Q: The target is the polymerase nucleotidyl transferase domain-containing protein of Galliscardovia ingluviei, possibly just one domain of it: MLSVQEIGDIAAPIARKVGVSELYLFGSQAKGTATSSSDIDFIYDFPENLSMSERAQNSRALRAKLREAFGTDVDMIRKTYLTEKKSDPMSELMRVAFVSDLNTYTVYRIV

The starting design is an antibody Fv: VH: QVQLVQSGAEVKKPGASVKVSCKASGYSSTKLLISWVRQAPGQGLEWMGVITSLGDTLYAQKLQGRVTMTTDTSTSTAYMELRSLRSDDTAVYYCARITYRFTLVWGQGTTVTVSS VL: DIQMTQSPSSLSASVGDRVTITCRASEDIDDVLSWYQQKPGKAPKLLIYAADTLETGVPSRFSGSGSGTDFTLTISSLQPEDFATYYCQQLDGYLTFGQGTKLEIK

A model of the two together, with the target as the first chain:
Amino acid sequence: MLSVQEIGDIAAPIARKVGVSELYLFGSQAKGTATSSSDIDFIYDFPENLSMSERAQNSRALRAKLREAFGTDVDMIRKTYLTEKKSDPMSELMRVAFVSDLNTYTVYRIV
Amino acid sequence: QVQLVQSGAEVKKPGASVKVSCKASGYSSTKLLISWVRQAPGQGLEWMGVITSLGDTLYAQKLQGRVTMTTDTSTSTAYMELRSLRSDDTAVYYCARITYRFTLVWGQGTTVTVSS
Amino acid sequence: DIQMTQSPSSLSASVGDRVTITCRASEDIDDVLSWYQQKPGKAPKLLIYAADTLETGVPSRFSGSGSGTDFTLTISSLQPEDFATYYCQQLDGYLTFGQGTKLEIK
């Protein structure tokens, strides 16, 4: 089982290489309740100057590289998904629920 | 990892109500974002609605007025109640947790049979 | 609401065949598309998420592709345990499933 520091040491260079400006660890790994079968949970964001197409491409690259590095599925949610109100009712309901859930965790900034 | 265990099969008469439970267990089981999906015999998957750990709900328009979804956070359990049952409500009812990957983790299903 | 159209609705194939199932969204859903396998009497099982990402523990003969509106699930060499019904699912707006593709042994 990896520590928060070990996860950060692995993830930080990957995130920087794909152009991530912010990366945070949350969930069971950040709470210290993780098991060997637990997913690793990240919040991430890009600089404002990237196009929508560039962000999508880099998000897929980030997921692929993190899955490879940790040998497991990773949860990744973009920070702007959490902070920007959605016009679609299901997406807005989910956003509010995820924000509420995140307010109960310790969140560790990696990048 | 979250595991979802649903209550057992039910047989109901038309006009009755049914309440299906869905208990989450395992790490990170205390924050529920639960969708309910049903499947009539030989049919596809039909979304019924969603409930959050905050008690916010969104129901499929077809079921509005007949369905109530609730949670009990102290027991990590979600409930779906369907009222004024008809024979075409016969289906397997699933609860499913919506993940941060926008995927579903499914319960085992609960068969509800509505017959006179 | 976003509509998901799967094709074909059913197909027959033999062990060892390459099988392709498609799913079309009525609106651009980027890559927010998952594929599930369902066997009779069982809950659906996740195969692919984010259009092309294989769930841990799923055999590598399964693959997904696509973005925007057109998505494909491929089984490169069909095995006896792969005879099932397959569903695509999106979660951009209301949760929506394709109507399913029943894959039967020839």
């Amino acid at each position: 089982m990896l520590s928060v520091q070990e996860i950060g040491d692995i993830a930080a260079p990957i995130a920087r290489k794909v152009g991530v400006s912010e990366l945070y660890l949350f969930g069971s790994q950040a709470k210290g309740t993780a098991t060997s079968s637990s997913d690793i949970d990240f919040i991430y964001d890009f600089p404002e100057n990237l196009s929508m197409s560039e962000r999508a491409q880099n998000s897929r690259a980030l997921r692929a590289k993190l899955r490879e590095a940790f040998g497991t599925d990773v949860d990744m949610i973009r920070k702007t998904y959490l902070t920007e109100k959605k016009s679609d009712p299901m997406s807005e309901l989910m956003r509010v629920a995820f924000v509420s859930d995140l307010n109960t965790y310790t969140v560790y900034r990696i990048v | 990892q979250v595991q979802l265990v649903q209550s057992g099969a039910e047989v109901k008469k038309p006009g009755a109500s049914v309440k299906v439970s869905c208990k989450a267990s395992g790490y990170s089981s205390t924050k529920l974002l639960i969708s309910w999906v049903r499947q009539a015999p030989g049919q596809g998957l039909e979304w019924m609605g969603v409930i959050t750990s905050l008690g916010d709900t969104l129901y499929a328009q077809k079921l509005q007025g007949r369905v109530t979804m609730t949670t009990d956070t102290s027991t990590s359990t979600a409930y779906m109640e369907l009222r004024s049952l008809r024979s075409d409500d016969t289906a397997v009812y699933y609860c499913a947790r919506i993940t941060y990957r926008f995927t579903l983790v499914w319960g085992q299903g609960t068969t509800v049979t509505v017959s006179s | 609401d976003i509509q998901m159209t799967q094709s074909p609705s059913s197909l027959s194939a033999s062990v060892g065949d390459r099988v392709t199932i498609t799913c079309r969204a009525s609106e651009d859903i980027d890559d927010v598309l998952s594929w599930y396998q369902q066997k009779p009497g069982k809950a659906p099982k996740l195969l692919i998420y984010a259009a092309d990402t294989l769930e841990t523990g799923v055999p590598s003969r399964f693959s997904g592709s696509g973005s925007g509106t057109d998505f494909t699930l491929t089984i490169s060499s069909l095995q006896p345990e792969d005879f099932a019904t397959y569903y695509c699912q999106q979660l951009d707006g209301y949760l929506t499933f394709g109507q399913g593709t029943k894959l039967e042994i020839k």

How does it sit?

A: Every structure and outcome here is computed rather than measured. Numbering is sequential along each chain; binder residues carry VH or VL, and the rest belong to the target.

VH Leu33, VH Val50, VH Ile98, VH Phe102 and VL Leu91 cover a hydrophobic, helical surface formed by Met90, Leu93, Met94 and Phe98. In CDR-H3, VH Tyr100 hydrogen-bonds to Asp101, and VH Arg101 forms salt bridges with Asp39, Asp73 and Asp75. CDR-L2 lies against Arg63, Arg67 and Asp73.

Q: The first trial is VL D31E, in CDR-L1. What happens?

A: It is predicted to be harmless, with no real gain. VL Asp31 only grazes Arg60, while the longer glutamate rests against it and forms salt bridges with Arg60 and Arg63. Ion pairs at a surface compete with water, which may be why they add so little. The starting design remains the incumbent.

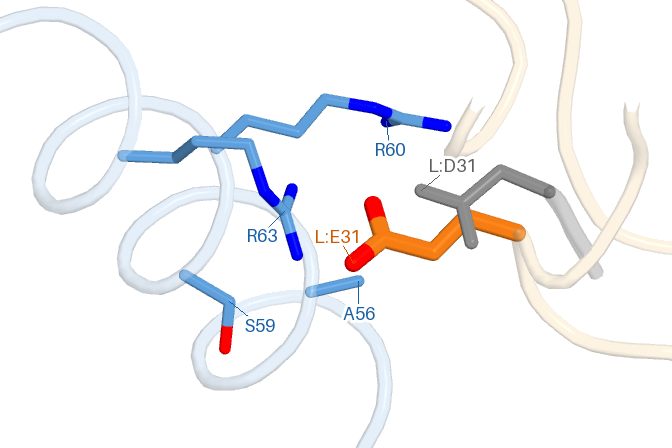
VL D31E is shown near Arg60 and Arg63, with the old side chain gray, the new one orange and target residues blue. Each close-up shows one of several predicted models, with close polar atoms joined by dashes; a bond that most other predictions lack is treated as absent in the text.

Q: What about VH V50I, in CDR-H2?

A: Predicted affinity stays about level, so the valine stays. Both side chains lie against Met90 and Leu93. Elsewhere, VH Trp47 reaches Met90 and VL Tyr49 reaches Arg63. The site seems to have room for an extra carbon without rewarding it.

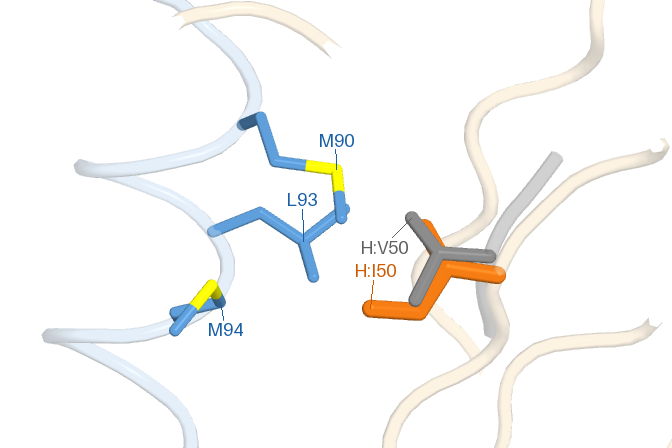
VH V50I is shown with Met90, Leu93 and Met94.

Q: And VH T57S, in the same loop?

A: This substitution is expected to enhance affinity, and it becomes the incumbent. Threonine and serine both merely brush Leu93, but other residues gain contacts: VH Leu33 with Ala97, VH Leu54 with Val96, and VH Leu58 with Leu93. Removing the methyl branch may let the loop settle closer to the hydrophobic helix.

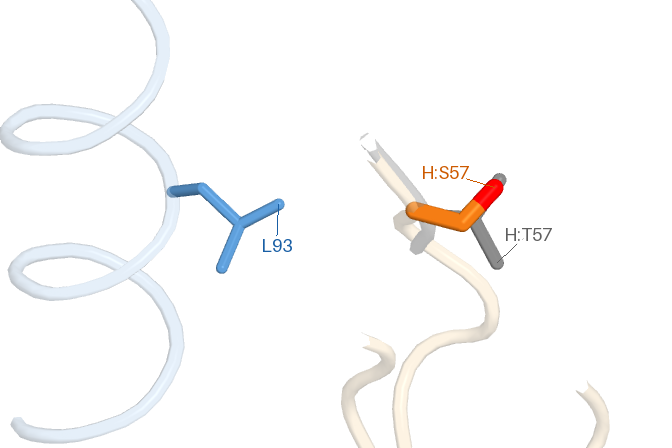
VH T57S is shown beside Leu93.

Q: How does VL L54A, in CDR-L2, fare?

A: The prediction is essentially unchanged, and the incumbent stands. Leucine and alanine both hydrogen-bond to Arg67 through their backbone, an interaction that apparently does not need the larger side chain.

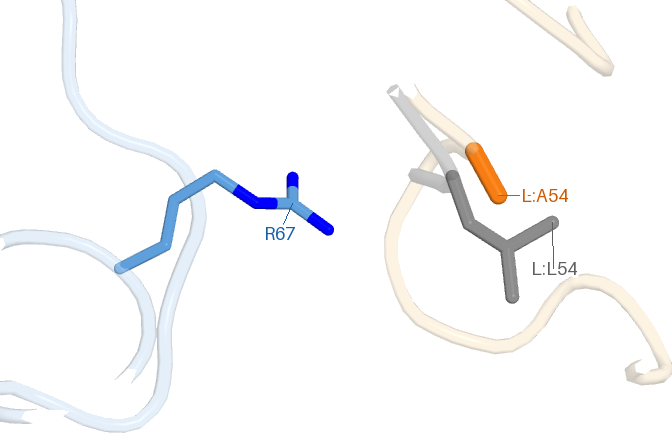
VL L54A is shown beside Arg67.

Q: What does VL T53Q do next door?

A: It comes out neutral in the predictions and is not kept. VL Thr53 leans on Arg63 and Arg67; glutamine still meets Arg63 and hydrogen-bonds to Arg67. VL Tyr49 also gains contact with Arg67, but VL Asp52 loses a salt bridge to Arg60, so the changes may cancel.

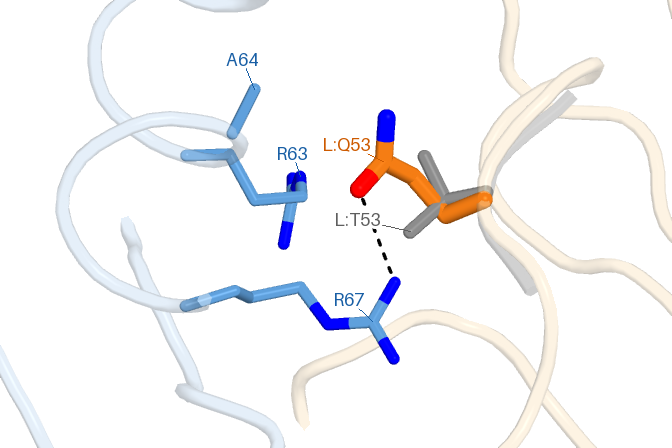
VL T53Q is shown with Arg63, Ala64 and Arg67.

Q: What comes of VH F102Y, in CDR-H3?

A: Tyrosine is predicted to be harmful, so phenylalanine stays. VH Phe102 nestles among Tyr81, Met94 and Phe98, whereas tyrosine loses Phe98. VH Leu58 also parts from Leu93, and VL Tyr49 no longer lies against Asp73. The added hydroxyl probably fits poorly in this largely nonpolar site and displaces the ring.

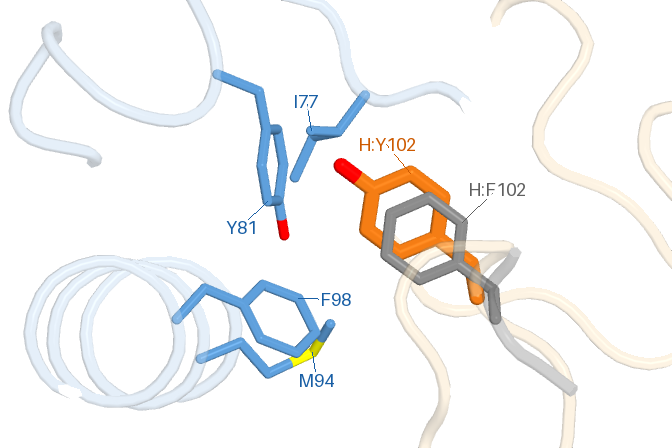
VH F102Y is shown with Ile77, Tyr81, Met94 and Phe98.

Q: And VH D56Y, in CDR-H2?

A: It is expected to reduce affinity sharply and is dropped. VH Asp56 sits against Leu93, but the tyrosine meets Ala97 instead, and the binder shifts on the target. VH Leu54 loses Val96, and VL Thr56 loses its backbone hydrogen bond to Asp73. The ring may be too bulky for the original arrangement, even beside a hydrophobic surface.

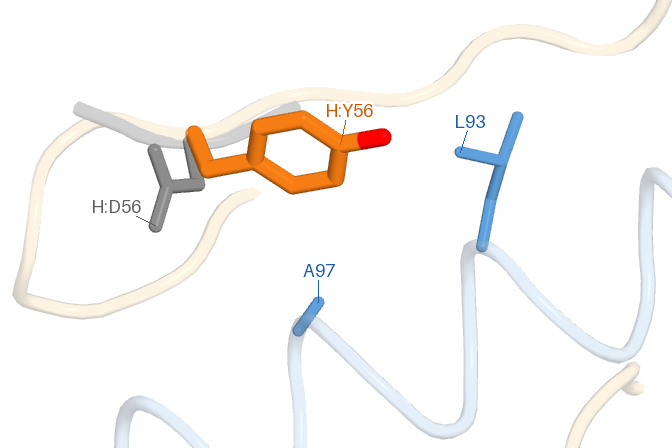
VH D56Y is shown with Leu93 and Ala97, with the old binder laid onto the new pose.

Q: How does VH L33T, in CDR-H1, compare?

A: The predictions mark it as very harmful, and the incumbent holds. VH Leu33 spans Met94, Ala97 and Phe98, while threonine scarcely reaches Ala97. VH Trp47 picks up Met90, but VH Val50 loses Leu93 and VL Tyr49 no longer rests on Asp73. A short, polar side chain probably leaves the hydrophobic patch underfilled.

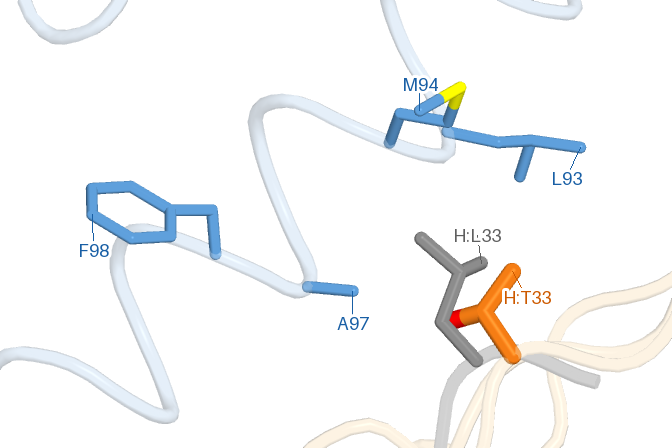
VH L33T is shown with Leu93, Met94, Ala97 and Phe98.

Q: What about VH L33K at the same position?

A: Lysine is also expected to reduce affinity greatly, so leucine stays. It keeps Phe98 and forms a salt bridge with Asp101, but gives up Met94 and Ala97. The binder shifts: VH Val50 trades Met90 and Leu93 for Met94, and VH Thr52 loses Leu93. New contacts from VH Trp47 to Met90 and VL Asp52 to Arg60 do not compensate. Together, the two variants suggest that this position needs nonpolar bulk, and that length alone is not enough.

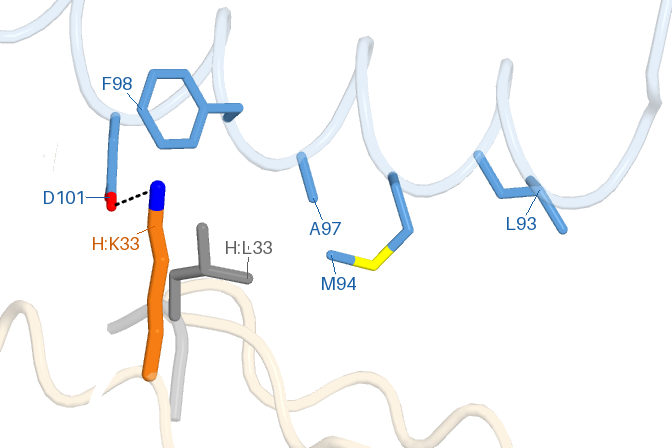
VH L33K is shown with Met94, Ala97, Phe98 and Asp101.

Q: What happens with VL Y94G, in CDR-L3?

A: Glycine is predicted to be helpful and joins VH T57S in the incumbent. VL Tyr94 rests on Met90; glycine gives up that contact and hydrogen-bonds to Asp88 through its backbone. VL Asp92 gains a backbone hydrogen bond to Ser91 as well. Without the ring, the more flexible loop can plausibly bring its main chain closer to these polar residues.

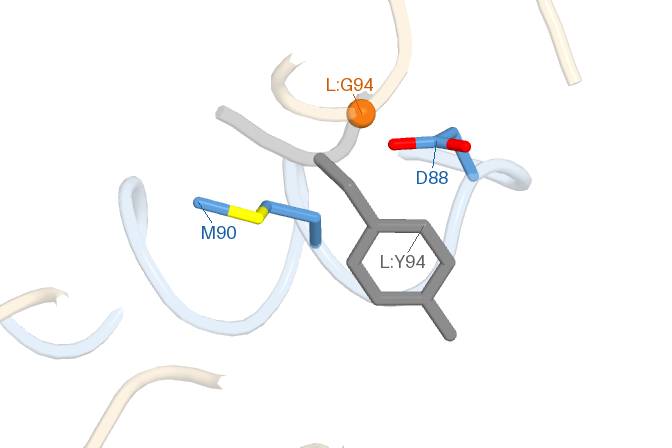
VL Y94G is shown with Asp88 and Met90.

Q: And VH F102L, back in CDR-H3?

A: Affinity is expected to fall, so the substitution is not kept. Of the phenylalanine's partners, Tyr81, Met94 and Phe98, leucine retains only Phe98. Taken with the tyrosine trial, this suggests that the site wants both the breadth of an aromatic ring and a nonpolar tip.

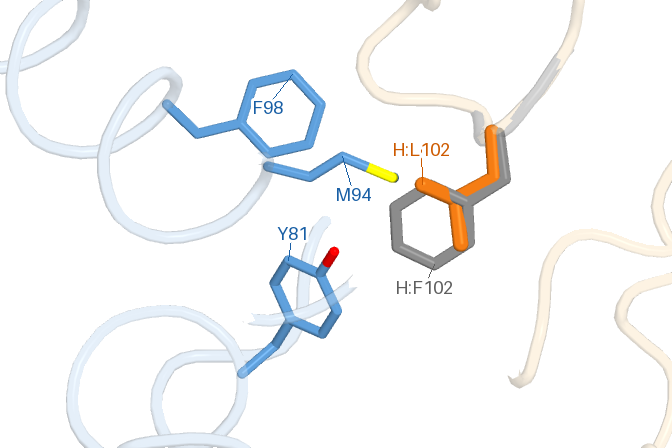
VH F102L is shown with Tyr81, Met94 and Phe98.

Q: How does VL T53V, in CDR-L2, do?

A: It is predicted to be harmless but no improvement, leaving the incumbent in place. Valine has much the same shape as threonine and likewise lies against Arg63 and Arg67, so the hydroxyl appears dispensable. Farther away, VH Tyr27 loses contact with Ser28, at no evident cost.

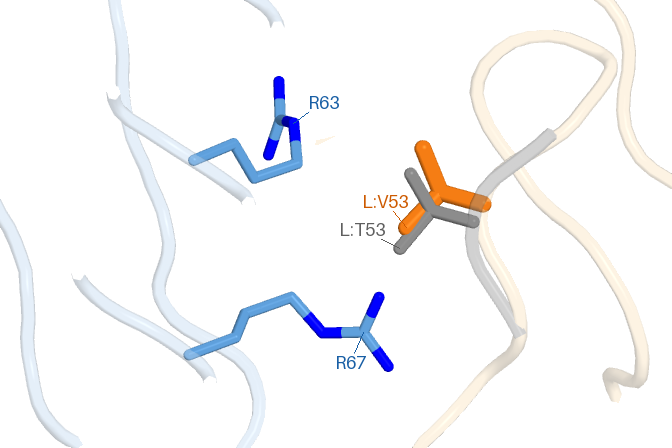
VL T53V is shown with Arg63 and Arg67.

Q: What is the outcome of VH R101F, in CDR-H3?

A: A large loss of affinity is expected, and arginine stays. In the incumbent it forms salt bridges with Asp73 and Asp75; phenylalanine still touches Asp75 but cannot pair with either charge. The light chain loosens too: VL Tyr49 stops leaning on Asp73, VL Thr53 leaves Arg67, and VL Leu54 loses its backbone hydrogen bond to Arg67. The positive charge probably both satisfies the acidic cluster and steadies the neighbouring contacts.

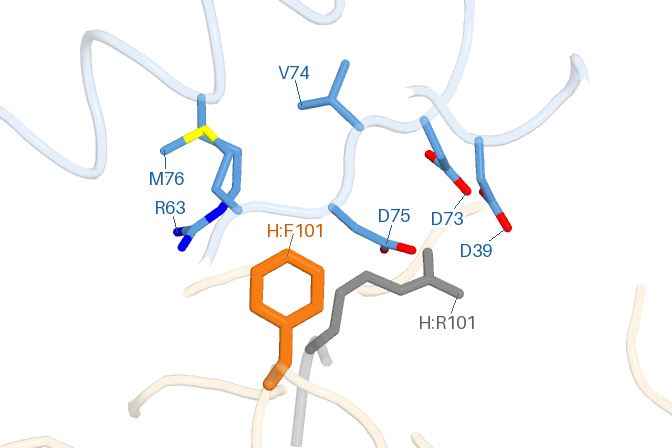
VH R101F is shown with Asp39, Arg63, Asp73 and Asp75.

Q: What about VL G93S, in CDR-L3?

A: Modelled affinity hardly moves, and the glycine is retained. VL Gly93 only skims Asp88 and Ser91, whereas serine hydrogen-bonds to Asp88. VH Arg101 fits more closely against Asp73, while VH Tyr27 loses Ser28. The new bond may do little more than replace one with water.

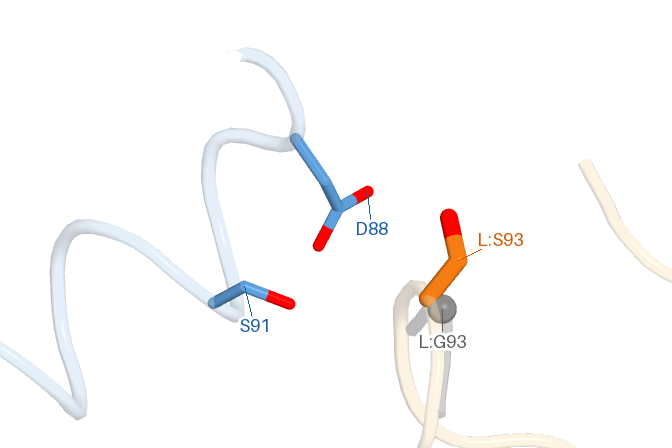
VL G93S is shown with Asp88 and Ser91.

Q: And its neighbour, VL D92N?

A: This is predicted to be neither helpful nor harmful, so the incumbent is unchanged. Asparagine removes a negative charge near Asp88, but loses the backbone hydrogen bond that VL Asp92 makes to Ser91, keeping only faint contact. VH Arg101 again closes on Asp73. These effects may offset each other.

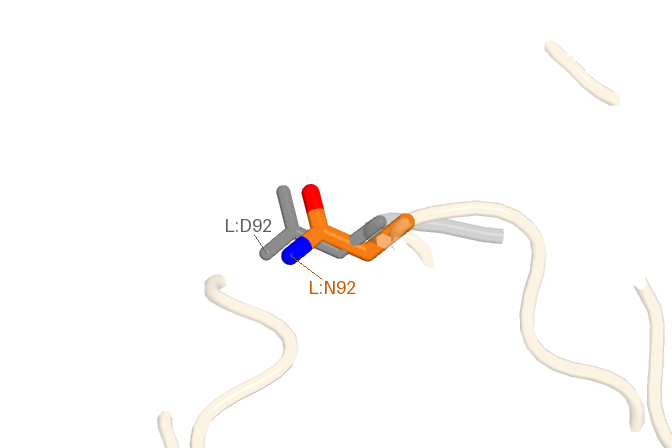
VL D92N is shown with no target residue close enough to be drawn.

Q: How does VL T56S, in CDR-L2, turn out?

A: The substitution is predicted to be harmless, without benefit, and is not carried forward. VL Thr56 hydrogen-bonds to Asp73 through both backbone and side chain. Serine preserves both bonds and adds one to the backbone of Asp73. The shared hydroxyl and main chain seem to be sufficient.

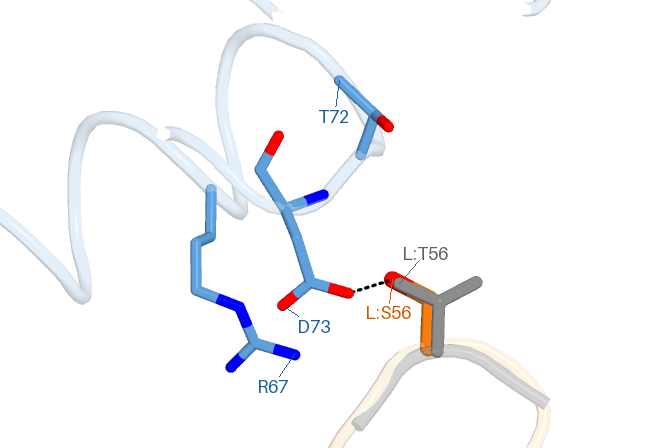
VL T56S is shown with Arg67, Thr72 and Asp73.

Q: Which design is best overall?

A: The one carrying VH T57S/VL Y94G. It is expected to bind better than the starting design, and its interface is predicted with confidence.

Its sequence is: VH: QVQLVQSGAEVKKPGASVKVSCKASGYSSTKLLISWVRQAPGQGLEWMGVITSLGDSLYAQKLQGRVTMTTDTSTSTAYMELRSLRSDDTAVYYCARITYRFTLVWGQGTTVTVSS VL: DIQMTQSPSSLSASVGDRVTITCRASEDIDDVLSWYQQKPGKAPKLLIYAADTLETGVPSRFSGSGSGTDFTLTISSLQPEDFATYYCQQLDGGLTFGQGTKLEIK

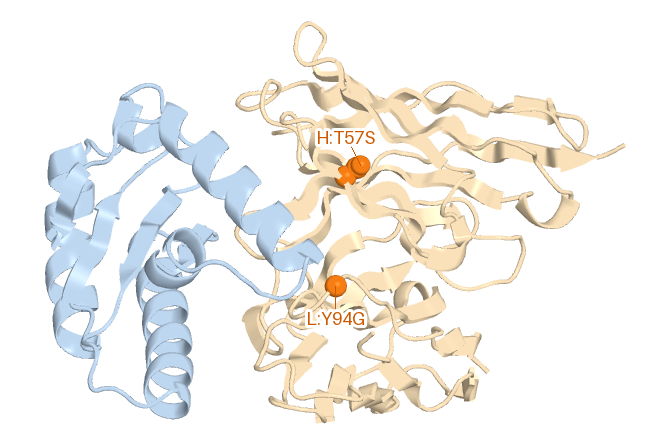
The whole final complex is shown with the target pale blue, the binder pale orange and the side chains changed by VH T57S/VL Y94G as orange spheres.

Q: What does this target want from a binder?

A: The predictions favor close nonpolar cover of Met90, Leu93, Met94, Ala97 and Phe98. Leucine suits VH position 33, phenylalanine suits VH position 102, and either valine or isoleucine serves at VH position 50. Beside that surface, they favor arginine at VH position 101 to meet Asp73 and Asp75. VH Tyr100 also spans Phe26, Phe98 and Asp101, though no trial tests it.

Around this core, the predictions favor serine at VH position 57 and glycine at VL position 94, smaller residues that seem to let their loops fit better. CDR-L2 tolerates several side chains along Arg63, Arg67 and Asp73, and extra side-chain salt bridges or hydrogen bonds from the light chain bring no clear predicted gain.

They argue against a short polar or a charged residue at VH position 33, a bulky ring at VH position 56, trading the arginine at VH position 101 for a hydrophobic residue, and either shrinking or hydroxylating the ring at VH position 102.